# Editing a minibinder against an ArsR family regulator

The target is a DNA-binding transcriptional regulator of the ArsR family, from Gammaproteobacteria. The site centers on its helix from Gln93 to Lys105, flanked by Arg68, Val82, Ser92 and the strands and turn from Arg113 to Tyr120.

Target sequence: MQLYRSDLPSQAAESKRNLDSNNGDRLVSQANKQPANEQTDSKEMLELMKENAGRAAKLMRALGNDSRLLILCHLDGQELSVSELNSRLDLSQSALSQHLAVLRKDELVKTRRASQTIYYSLEGDTAKRIIRTLHEMFCPETL

Starting binder, 63 residues: SEETEEEIDEKLKKIKEKMKKNPGKKDEYIEEAVEAFSSYLKKKGYEVDDPEFLKDLMYEILQ

A model of the two together, with the target as the first chain:
Amino acid sequence: MQLYRSDLPSQAAESKRNLDSNNGDRLVSQANKQPANEQTDSKEMLELMKENAGRAAKLMRALGNDSRLLILCHLDGQELSVSELNSRLDLSQSALSQHLAVLRKDELVKTRRASQTIYYSLEGDTAKRIIRTLHEMFCPETL
Amino acid sequence: SEETEEEIDEKLKKIKEKMKKNPGKKDEYIEEAVEAFSSYLKKKGYEVDDPEFLKDLMYEILQ
Repeated sequence: MQLYRSDLPSQAAESKRNLDSNNGDRLVSQANKQPANEQTDSKEMLELMKENAGRAAKLMRALGNDSRLLILCHLDGQELSVSELNSRLDLSQSALSQHLAVLRKDELVKTRRASQTIYYSLEGDTAKRIIRTLHEMFCPETL
Repeated sequence: SEETEEEIDEKLKKIKEKMKKNPGKKDEYIEEAVEAFSSYLKKKGYEVDDPEFLKDLMYEILQ
């Protein structure tokens, strides 16, 4: 797996000529005695990393919207109906409903029916941790 | 082509008015709203794969 570093400066012109340090040792690596099994394990690890990156990217796309972030902030620590969310947000009912559908599909909110009303709340720990982190970063008020 | 927020809001408002006139047909009008909103979401590029959730949403906003 390779994570790119987009902030790497261009280094070609900045290198000073260094005298190479000579380590008198060559490392004896375990790779010399582990033939195809290490390649198979590396492929399994790479596939797992790709799966995890896909899940994280899907999450980031769901969070990449001002209205959805605000909805999640209002749901932190409480349950709200669509009507209550609508009264707190400057969104049409259809726009709010669209965002709730996205958040629900991505498992960031859950629902509870009470009579004729459906209440929304944060699903699990993922949304809570992210929203609280963003709040700490962008709203430096003392908690 | 693509449907605006105002157009879908107008459709849902009309369905809500029909429900008030014919409360015995509530379930039929909810299904009409689910179809309209599902079409709206698909035109905006969203996948629609949970019709029961949309049904719950329509019950909430059309009451």

All structures and binding outcomes here are computed, not measured. Each trial edits the baseline, the best binder so far, and is compared with it.

## Trial 1: F37L/F53I

Problem: What does F37L/F53I do in the binder's second and third helices?

Solution: Predicted binding is weaker. In the baseline, Phe37 rests against target Ser94, Ser97 and Gln98, and Phe53 against target Ala101, Arg104 and Tyr120. With both rings replaced by smaller side chains, no reliable pose emerges, and neither edit can be singled out.

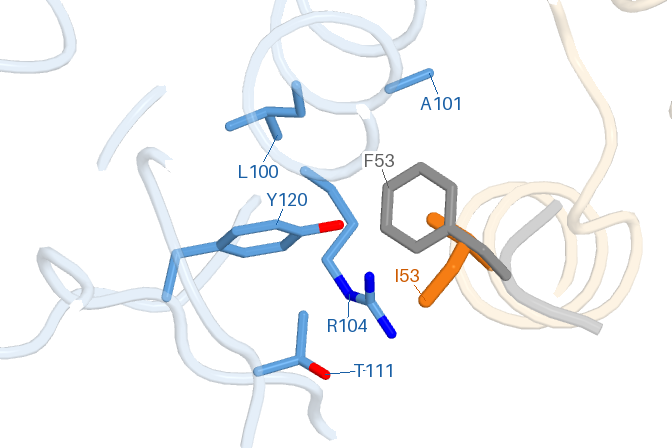
F53I near target Ala101, Arg104 and Tyr120, with the old side chain gray, the new one orange and target residues blue. Each close-up shows one of several predicted models, with close polar atoms joined by dashes; the text goes by what most predictions agree on, which may be fewer bonds.

## Trial 2: I8F/D49Y/E60I

Problem: How does I8F/D49Y/E60I fare, spanning the first helix, a loop and the third helix?

Solution: This is expected to be a weaker binder, and its placement is uncertain. Binder Ile8 only grazes target Ser94, but Asp49 pairs with target Lys105 and Glu60 hydrogen-bonds to the target's Ile118 backbone. Tyrosine lacks the charge for that pairing, and an isoleucine side chain cannot hydrogen-bond.

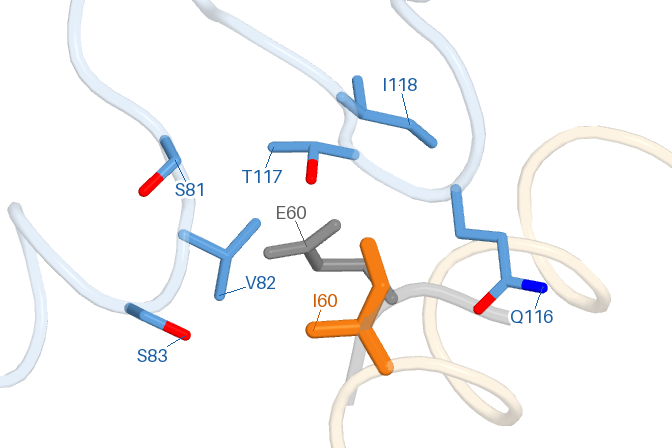
E60I beside target Val82, Thr117 and Ile118.

## Trial 3: I8N/D9S/L41V

Problem: What follows from I8N/D9S/L41V in the first two helices?

Solution: Predicted binding weakens, with no dependable pose. Beside binder Ile8, Asp9 hydrogen-bonds to target Ser94, while Leu41 leans on target Gln98. The shorter serine and valine may not reach these partners.

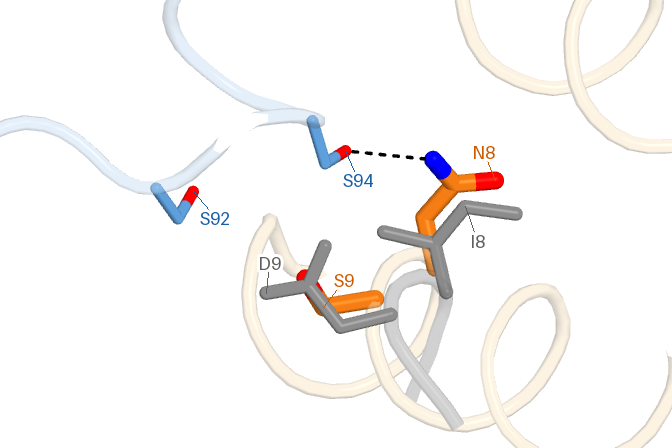
D9S and I8N near target Ser92 and Ser94.

## Trial 4: D9Q/L41F/E60Y

Problem: How does the binder respond to D9Q/L41F/E60Y, one edit per helix?

Solution: A weaker binder is expected. The edits enlarge the side chains facing target Ser94, Gln98 and Val82, and remove two negative charges. Crowding or lost hydrogen bonds could be responsible, but there is no trustworthy pose to check.

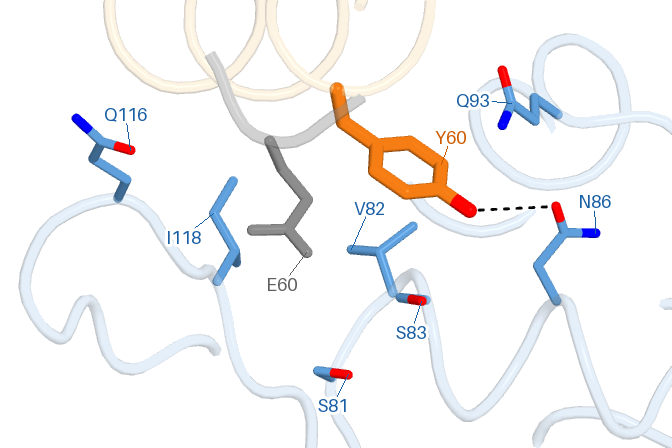
E60Y near target Val82, Gln93 and Ile118.

## Trial 5: E47N/D49S

Problem: What does E47N/D49S do in the loop after the second helix?

Solution: Predicted binding is about the same, and the baseline stays. Binder Glu47 and Asp49 both form salt bridges with target Lys105, whereas Asn47 just brushes it and Ser49 has no lasting contact. These bridges seem dispensable, perhaps because water competes for them or because new packing elsewhere compensates.

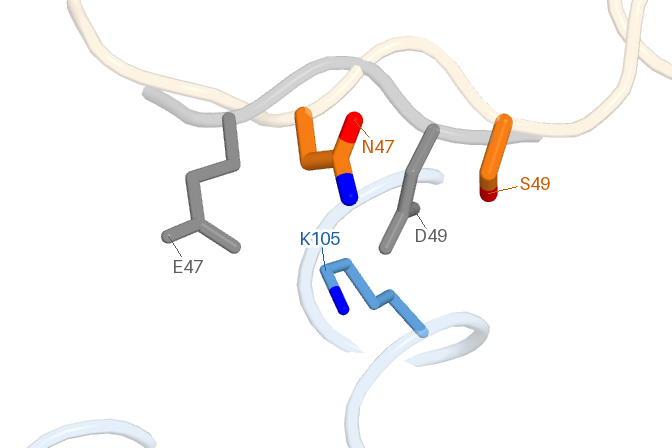
E47N and D49S beside target Lys105.

## Trial 6: E5D/I8M/K26I

Problem: What is the effect of E5D/I8M/K26I in the first two helices?

Solution: Predicted binding is much stronger, and all three edits enter the baseline. Binder Glu5 and Ile8 only skim the target, but the shorter Asp5 settles against target Ala95 and the flexible Met8 against target Ser94. Ile26 loses the faint contact Lys26 has with target Gln116.

Binder Asp9 also gains a backbone hydrogen bond to target Ser94, and Tyr40 now packs against target Ser94 and Gln98. A snugger fit at the start of the target helix may explain the gain, though the credit belongs to the set.

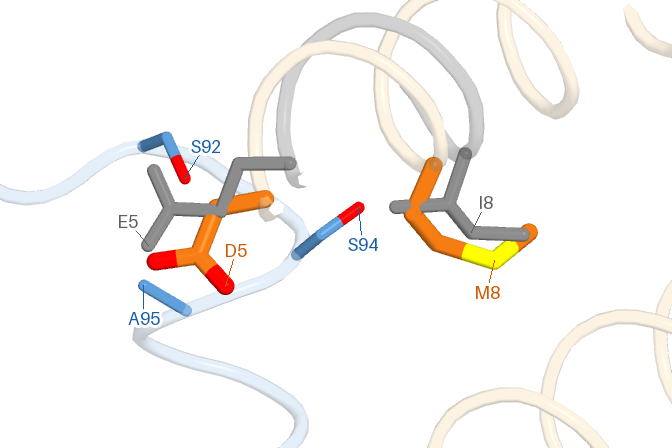
E5D and I8M near target Ser92, Ser94 and Ala95.

## Trial 7: L12K/Y40F

Problem: How does L12K/Y40F fare in the first and second helices?

Solution: This is expected to be a much weaker binder, with no convincing pose. Leu12 hardly touches target Ser94, but a charge in its place might disturb the binder's own packing. Phe40 lacks the hydroxyl of Tyr40, which lies against target Ser94 and Gln98.

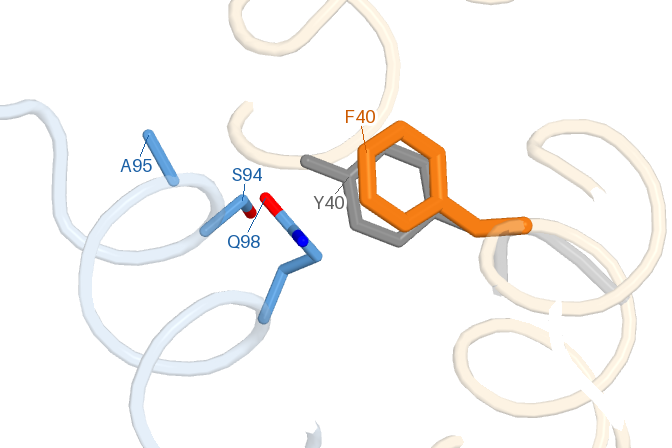
Y40F, laid onto the earlier design's pose, near target Ser94, Ala95 and Gln98.

## Trial 8: D9E/Y40F/Y46F

Problem: What happens with D9E/Y40F/Y46F, which lengthens an acid and removes two hydroxyls?

Solution: Predicted binding is far weaker. Of binder Asp9's hydrogen bonds to target Ser92 and Ser94, Glu9 keeps only the one to the Ser94 backbone. Binder Met8, Phe37 and Phe40 all lose their packing on that serine.

Binder Phe46 stays on target Val102 but loses Tyr46's hydrogen bond to target Gln98, which binder Lys44 now bonds instead. Even conservative edits seem able to loosen this polar patch.

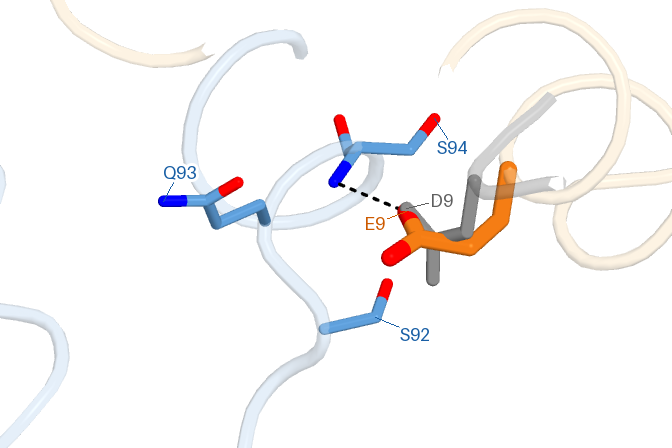
D9E beside target Ser92, Gln93 and Ser94.

## Trial 9: K44M/L57A

Problem: What does K44M/L57A do in the second and third helices?

Solution: A far weaker binder is predicted. Binder Met44 packs against target Gln98 as Lys44 does, while Ala57 gives up Leu57's contact with target Ser97 and only grazes Ile118. A gap left by the small alanine is a plausible cause, though the lost lysine charge may also count.

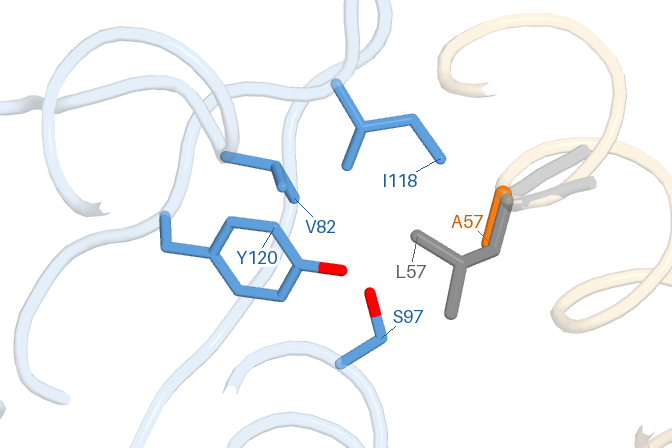
L57A near target Val82, Ser97 and Ile118.

## Trial 10: D9Y/L57F/E60Q

Problem: How does D9Y/L57F/E60Q affect the first and third helices?

Solution: Predicted binding becomes much weaker, and the pose is unresolved. Rings replace binder Asp9 at target Ser94 and Leu57 at target Ser97, where they may be too bulky. Gln60 keeps the shape of Glu60 beside target Val82, but not its charge.

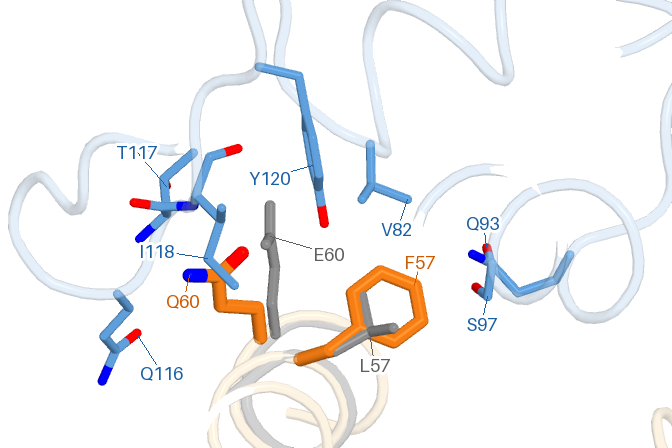
E60Q and L57F, laid onto the earlier design's pose, near target Val82, Ser97 and Ile118.

## Trial 11: D9L/E60Y

Problem: What comes of replacing two helical acids through D9L/E60Y?

Solution: The variant is expected to be a much weaker binder and finds no reliable placement. Binder Leu9 cannot supply Asp9's side-chain hydrogen bonds to the target serines. Tyr60 puts a ring where Glu60 meets the target's Ile118 backbone, whose amide may suit a carboxylate better.

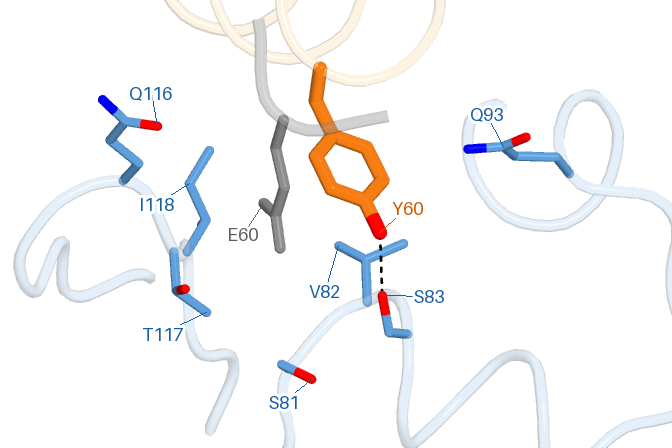
E60Y beside target Val82, Thr117 and Ile118.

## Trial 12: D5Y/F37Y

Problem: What do the two tyrosines of D5Y/F37Y bring to the first two helices?

Solution: Predicted binding is much weaker, without a credible pose. Binder Tyr5 is far larger than the aspartate against target Ala95. Tyr37 adds a hydroxyl where Phe37 meets target Ser94, Ser97 and Gln98, so either edit could crowd the helix.

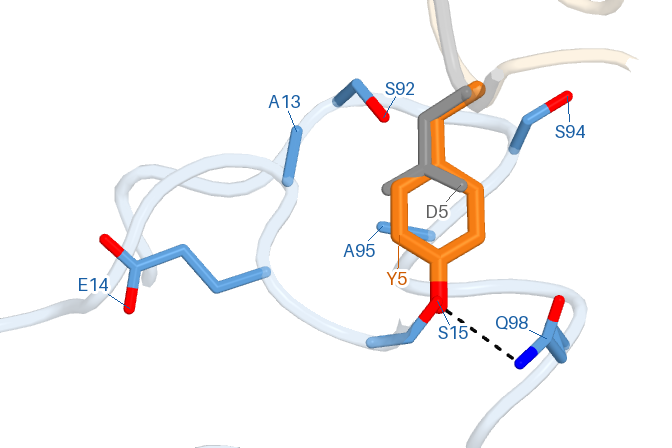
D5Y near target Ser92, Ser94 and Ala95.

## Trial 13: D5K/Y46R

Problem: How does D5K/Y46R fare, adding positive charge to the first helix and a loop?

Solution: Expect a far weaker binder, whose position is uncertain. Lys5 reverses the charge beside target Ala95, and Arg46 removes the binder ring covering target Gln98 and Val102. Repulsion from target Arg68 and Lys105 may contribute.

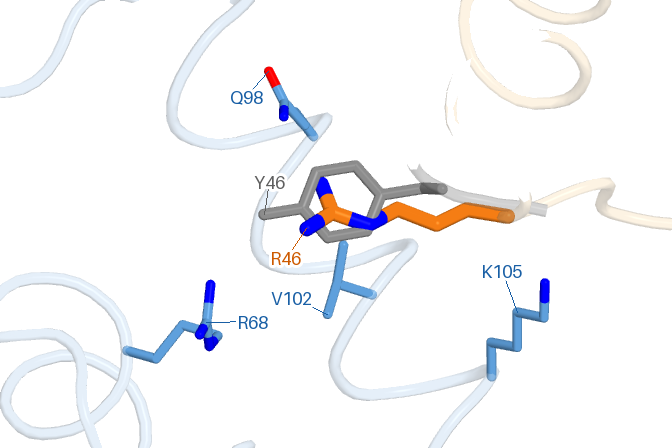
Y46R near target Arg68, Gln98, Val102 and Lys105.

## Trial 14: F37A/L41Y

Problem: What happens when F37A/L41Y moves bulk one turn along the second helix?

Solution: Predicted binding is far weaker. Binder Ala37 loses all of Phe37's packing. Tyr41 keeps Leu41's contact with target Gln98, reaches Ala101 and hydrogen-bonds to Ser97, while binder Tyr46 shifts off target Gln98 toward Ala101 and Lys105. The new contacts apparently cannot offset the lost ones.

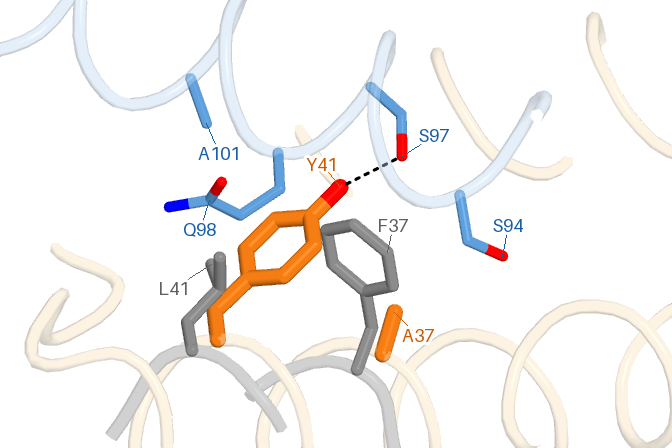
L41Y and F37A along target Ser94, Ser97, Gln98 and Ala101.

## Trial 15: L41M/F53I

Problem: What does L41M/F53I do in the second and third helices?

Solution: Predicted binding is stronger, and both edits join the baseline. Binder Met41 keeps Leu41's contact with target Gln98 and extends to Ala101. Ile53 holds target Ala101 and Arg104 as Phe53 does, but exchanges Tyr120 for Lys105. Binder Leu57 now reaches target Ala101 too, so nonpolar side chains close around its small methyl group, a plausible source of the gain.

Binder Asp56 gains a salt bridge to target Arg104, and Tyr46 switches its hydrogen bond from target Gln98 to Arg68. The links from binder Asp9 to target Ser92 and from Asp49 to target Lys105 disappear. F53I also features in trial 1, so its effect evidently has to be judged with the edits around it.

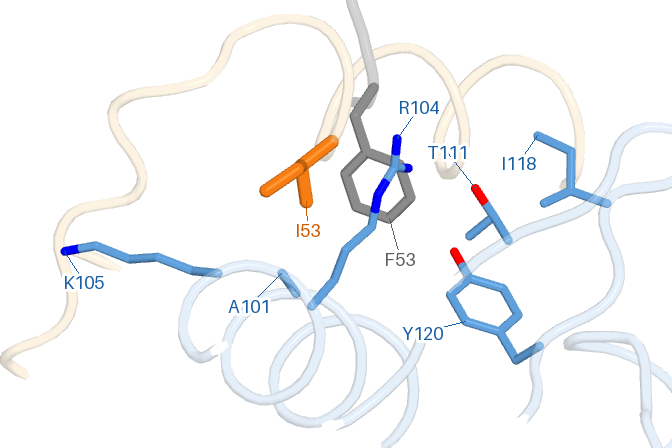
F53I near target Ala101, Arg104, Lys105 and Tyr120.

## Trial 16: F37W/Y40M/Y46F

Problem: How does F37W/Y40M/Y46F affect the second helix and the following loop?

Solution: This is expected to be a much weaker binder. Trp37 and Met40 both touch target Gln98 but lose their predecessors' packing on Ser94. Binder Phe46 retains only target Val102, having no hydroxyl to offer Arg68. Binder Asp5, Asp9 and Met41 also lose contacts, suggesting that the disturbance spreads along the target helix.

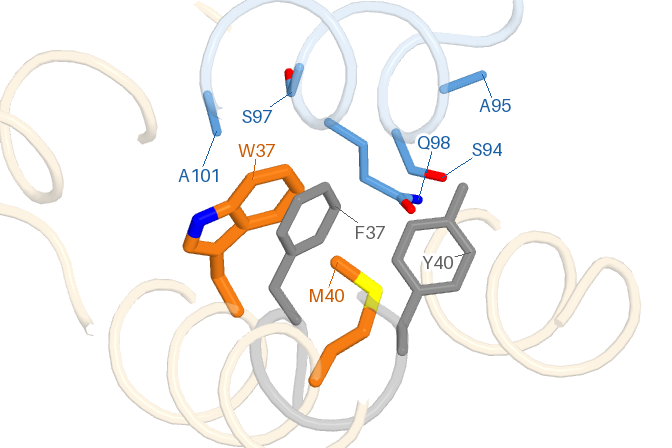
F37W and Y40M beside target Ser94, Ser97 and Gln98.

## Trial 17: D5E/D50E

Problem: What follows when D5E/D50E lengthens acids in the first helix and a loop?

Solution: Predicted binding is essentially unchanged, so the baseline stands. Binder Glu5 trades packing on target Ala95 for a hydrogen bond to Ser92. Glu50 grazes target Lys105, where Asp50 has no stable contact. Elsewhere, new bonds to target Gln98 and Lys105 seem to balance contacts lost at Ser94 and Arg68.

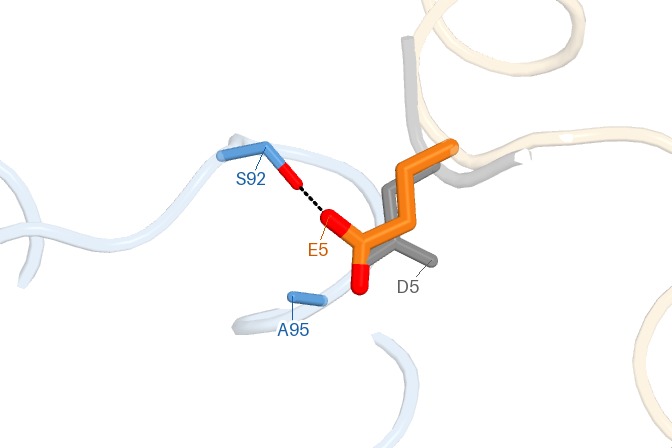
D5E near target Ser92 and Ala95.

## Trial 18: D5E/E47Y

Problem: How does D5E/E47Y fare in the first helix and the loop?

Solution: Predicted binding stays about level, and neither edit is kept. Binder Glu5 again bonds to target Ser92. Tyr47 only brushes target Lys105, losing Glu47's backbone hydrogen bond, and binder Tyr46 releases target Arg68. Restoring Glu5 has now twice made little difference, which suggests that E5D is not the main source of the gain in trial 6.

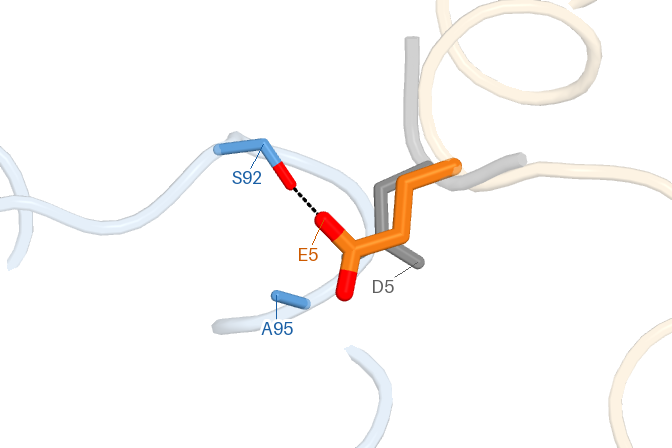
D5E beside target Ser92 and Ala95.

## Trial 19: I53Q/L57M

Problem: What does I53Q/L57M do to neighboring turns of the third helix?

Solution: Predicted binding is far weaker. Of Ile53's partners, the polar Gln53 keeps only target Arg104, while Met57 keeps only target Ser97 of Leu57's. Both leave target Ala101, and binder Asp56 loses its bridge to target Arg104. Renewed bonds to target Ser92 and Lys105 apparently cannot replace that nonpolar cover.

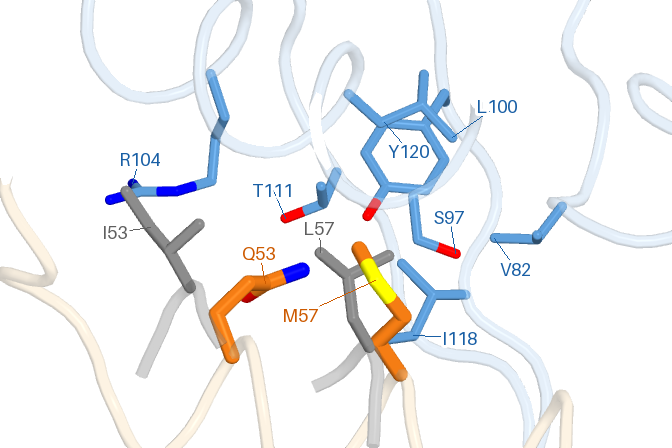
L57M and I53Q near target Ser97, Leu100 and Arg104.

## The resulting design

The best design comes from trial 15 and carries E5D/I8M/K26I/L41M/F53I. Its interface is confidently modelled, and it is expected to be a much stronger binder than the start.

Final sequence: SEETDEEMDEKLKKIKEKMKKNPGKIDEYIEEAVEAFSSYMKKKGYEVDDPEILKDLMYEILQ

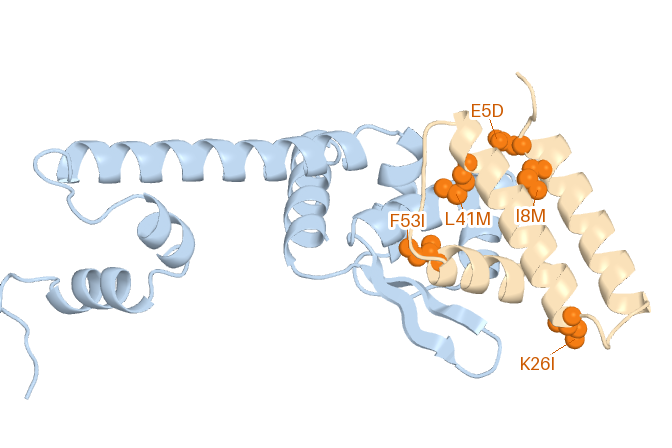
The whole final complex, with the target pale blue, the binder pale orange and side chains that differ from the start as orange spheres.

## What this target wants

The predictions favor a close fit along the target's central helix, although grouped edits make each position's role an inference. At target Ser94, they favor a short hydrogen-bonding acid, binder Asp9, with Met8, Phe37 and Tyr40 packed nearby. Around target Ala101, they favor medium-sized nonpolar side chains: binder Met41, Ile53 and Leu57. Binder Tyr46 offers a ring to target Gln98 and Val102, plus a hydroxyl for hydrogen bonding.

On the flank, the favored design keeps two acids, binder Asp56 for target Arg104 and Arg113, and Glu60 for the target backbone at Val82 and Ile118. Binder position 5 accepts either acid, and positions 47, 49 and 50 look tolerant.

The predictions argue against replacing binder Asp9, Phe37, Tyr40, Tyr46, Leu57 or Glu60, since every variant that does so is expected to bind more weakly. They also discourage rings at position 41, and giving up packing on target Ala101 for salt bridges to Lys105.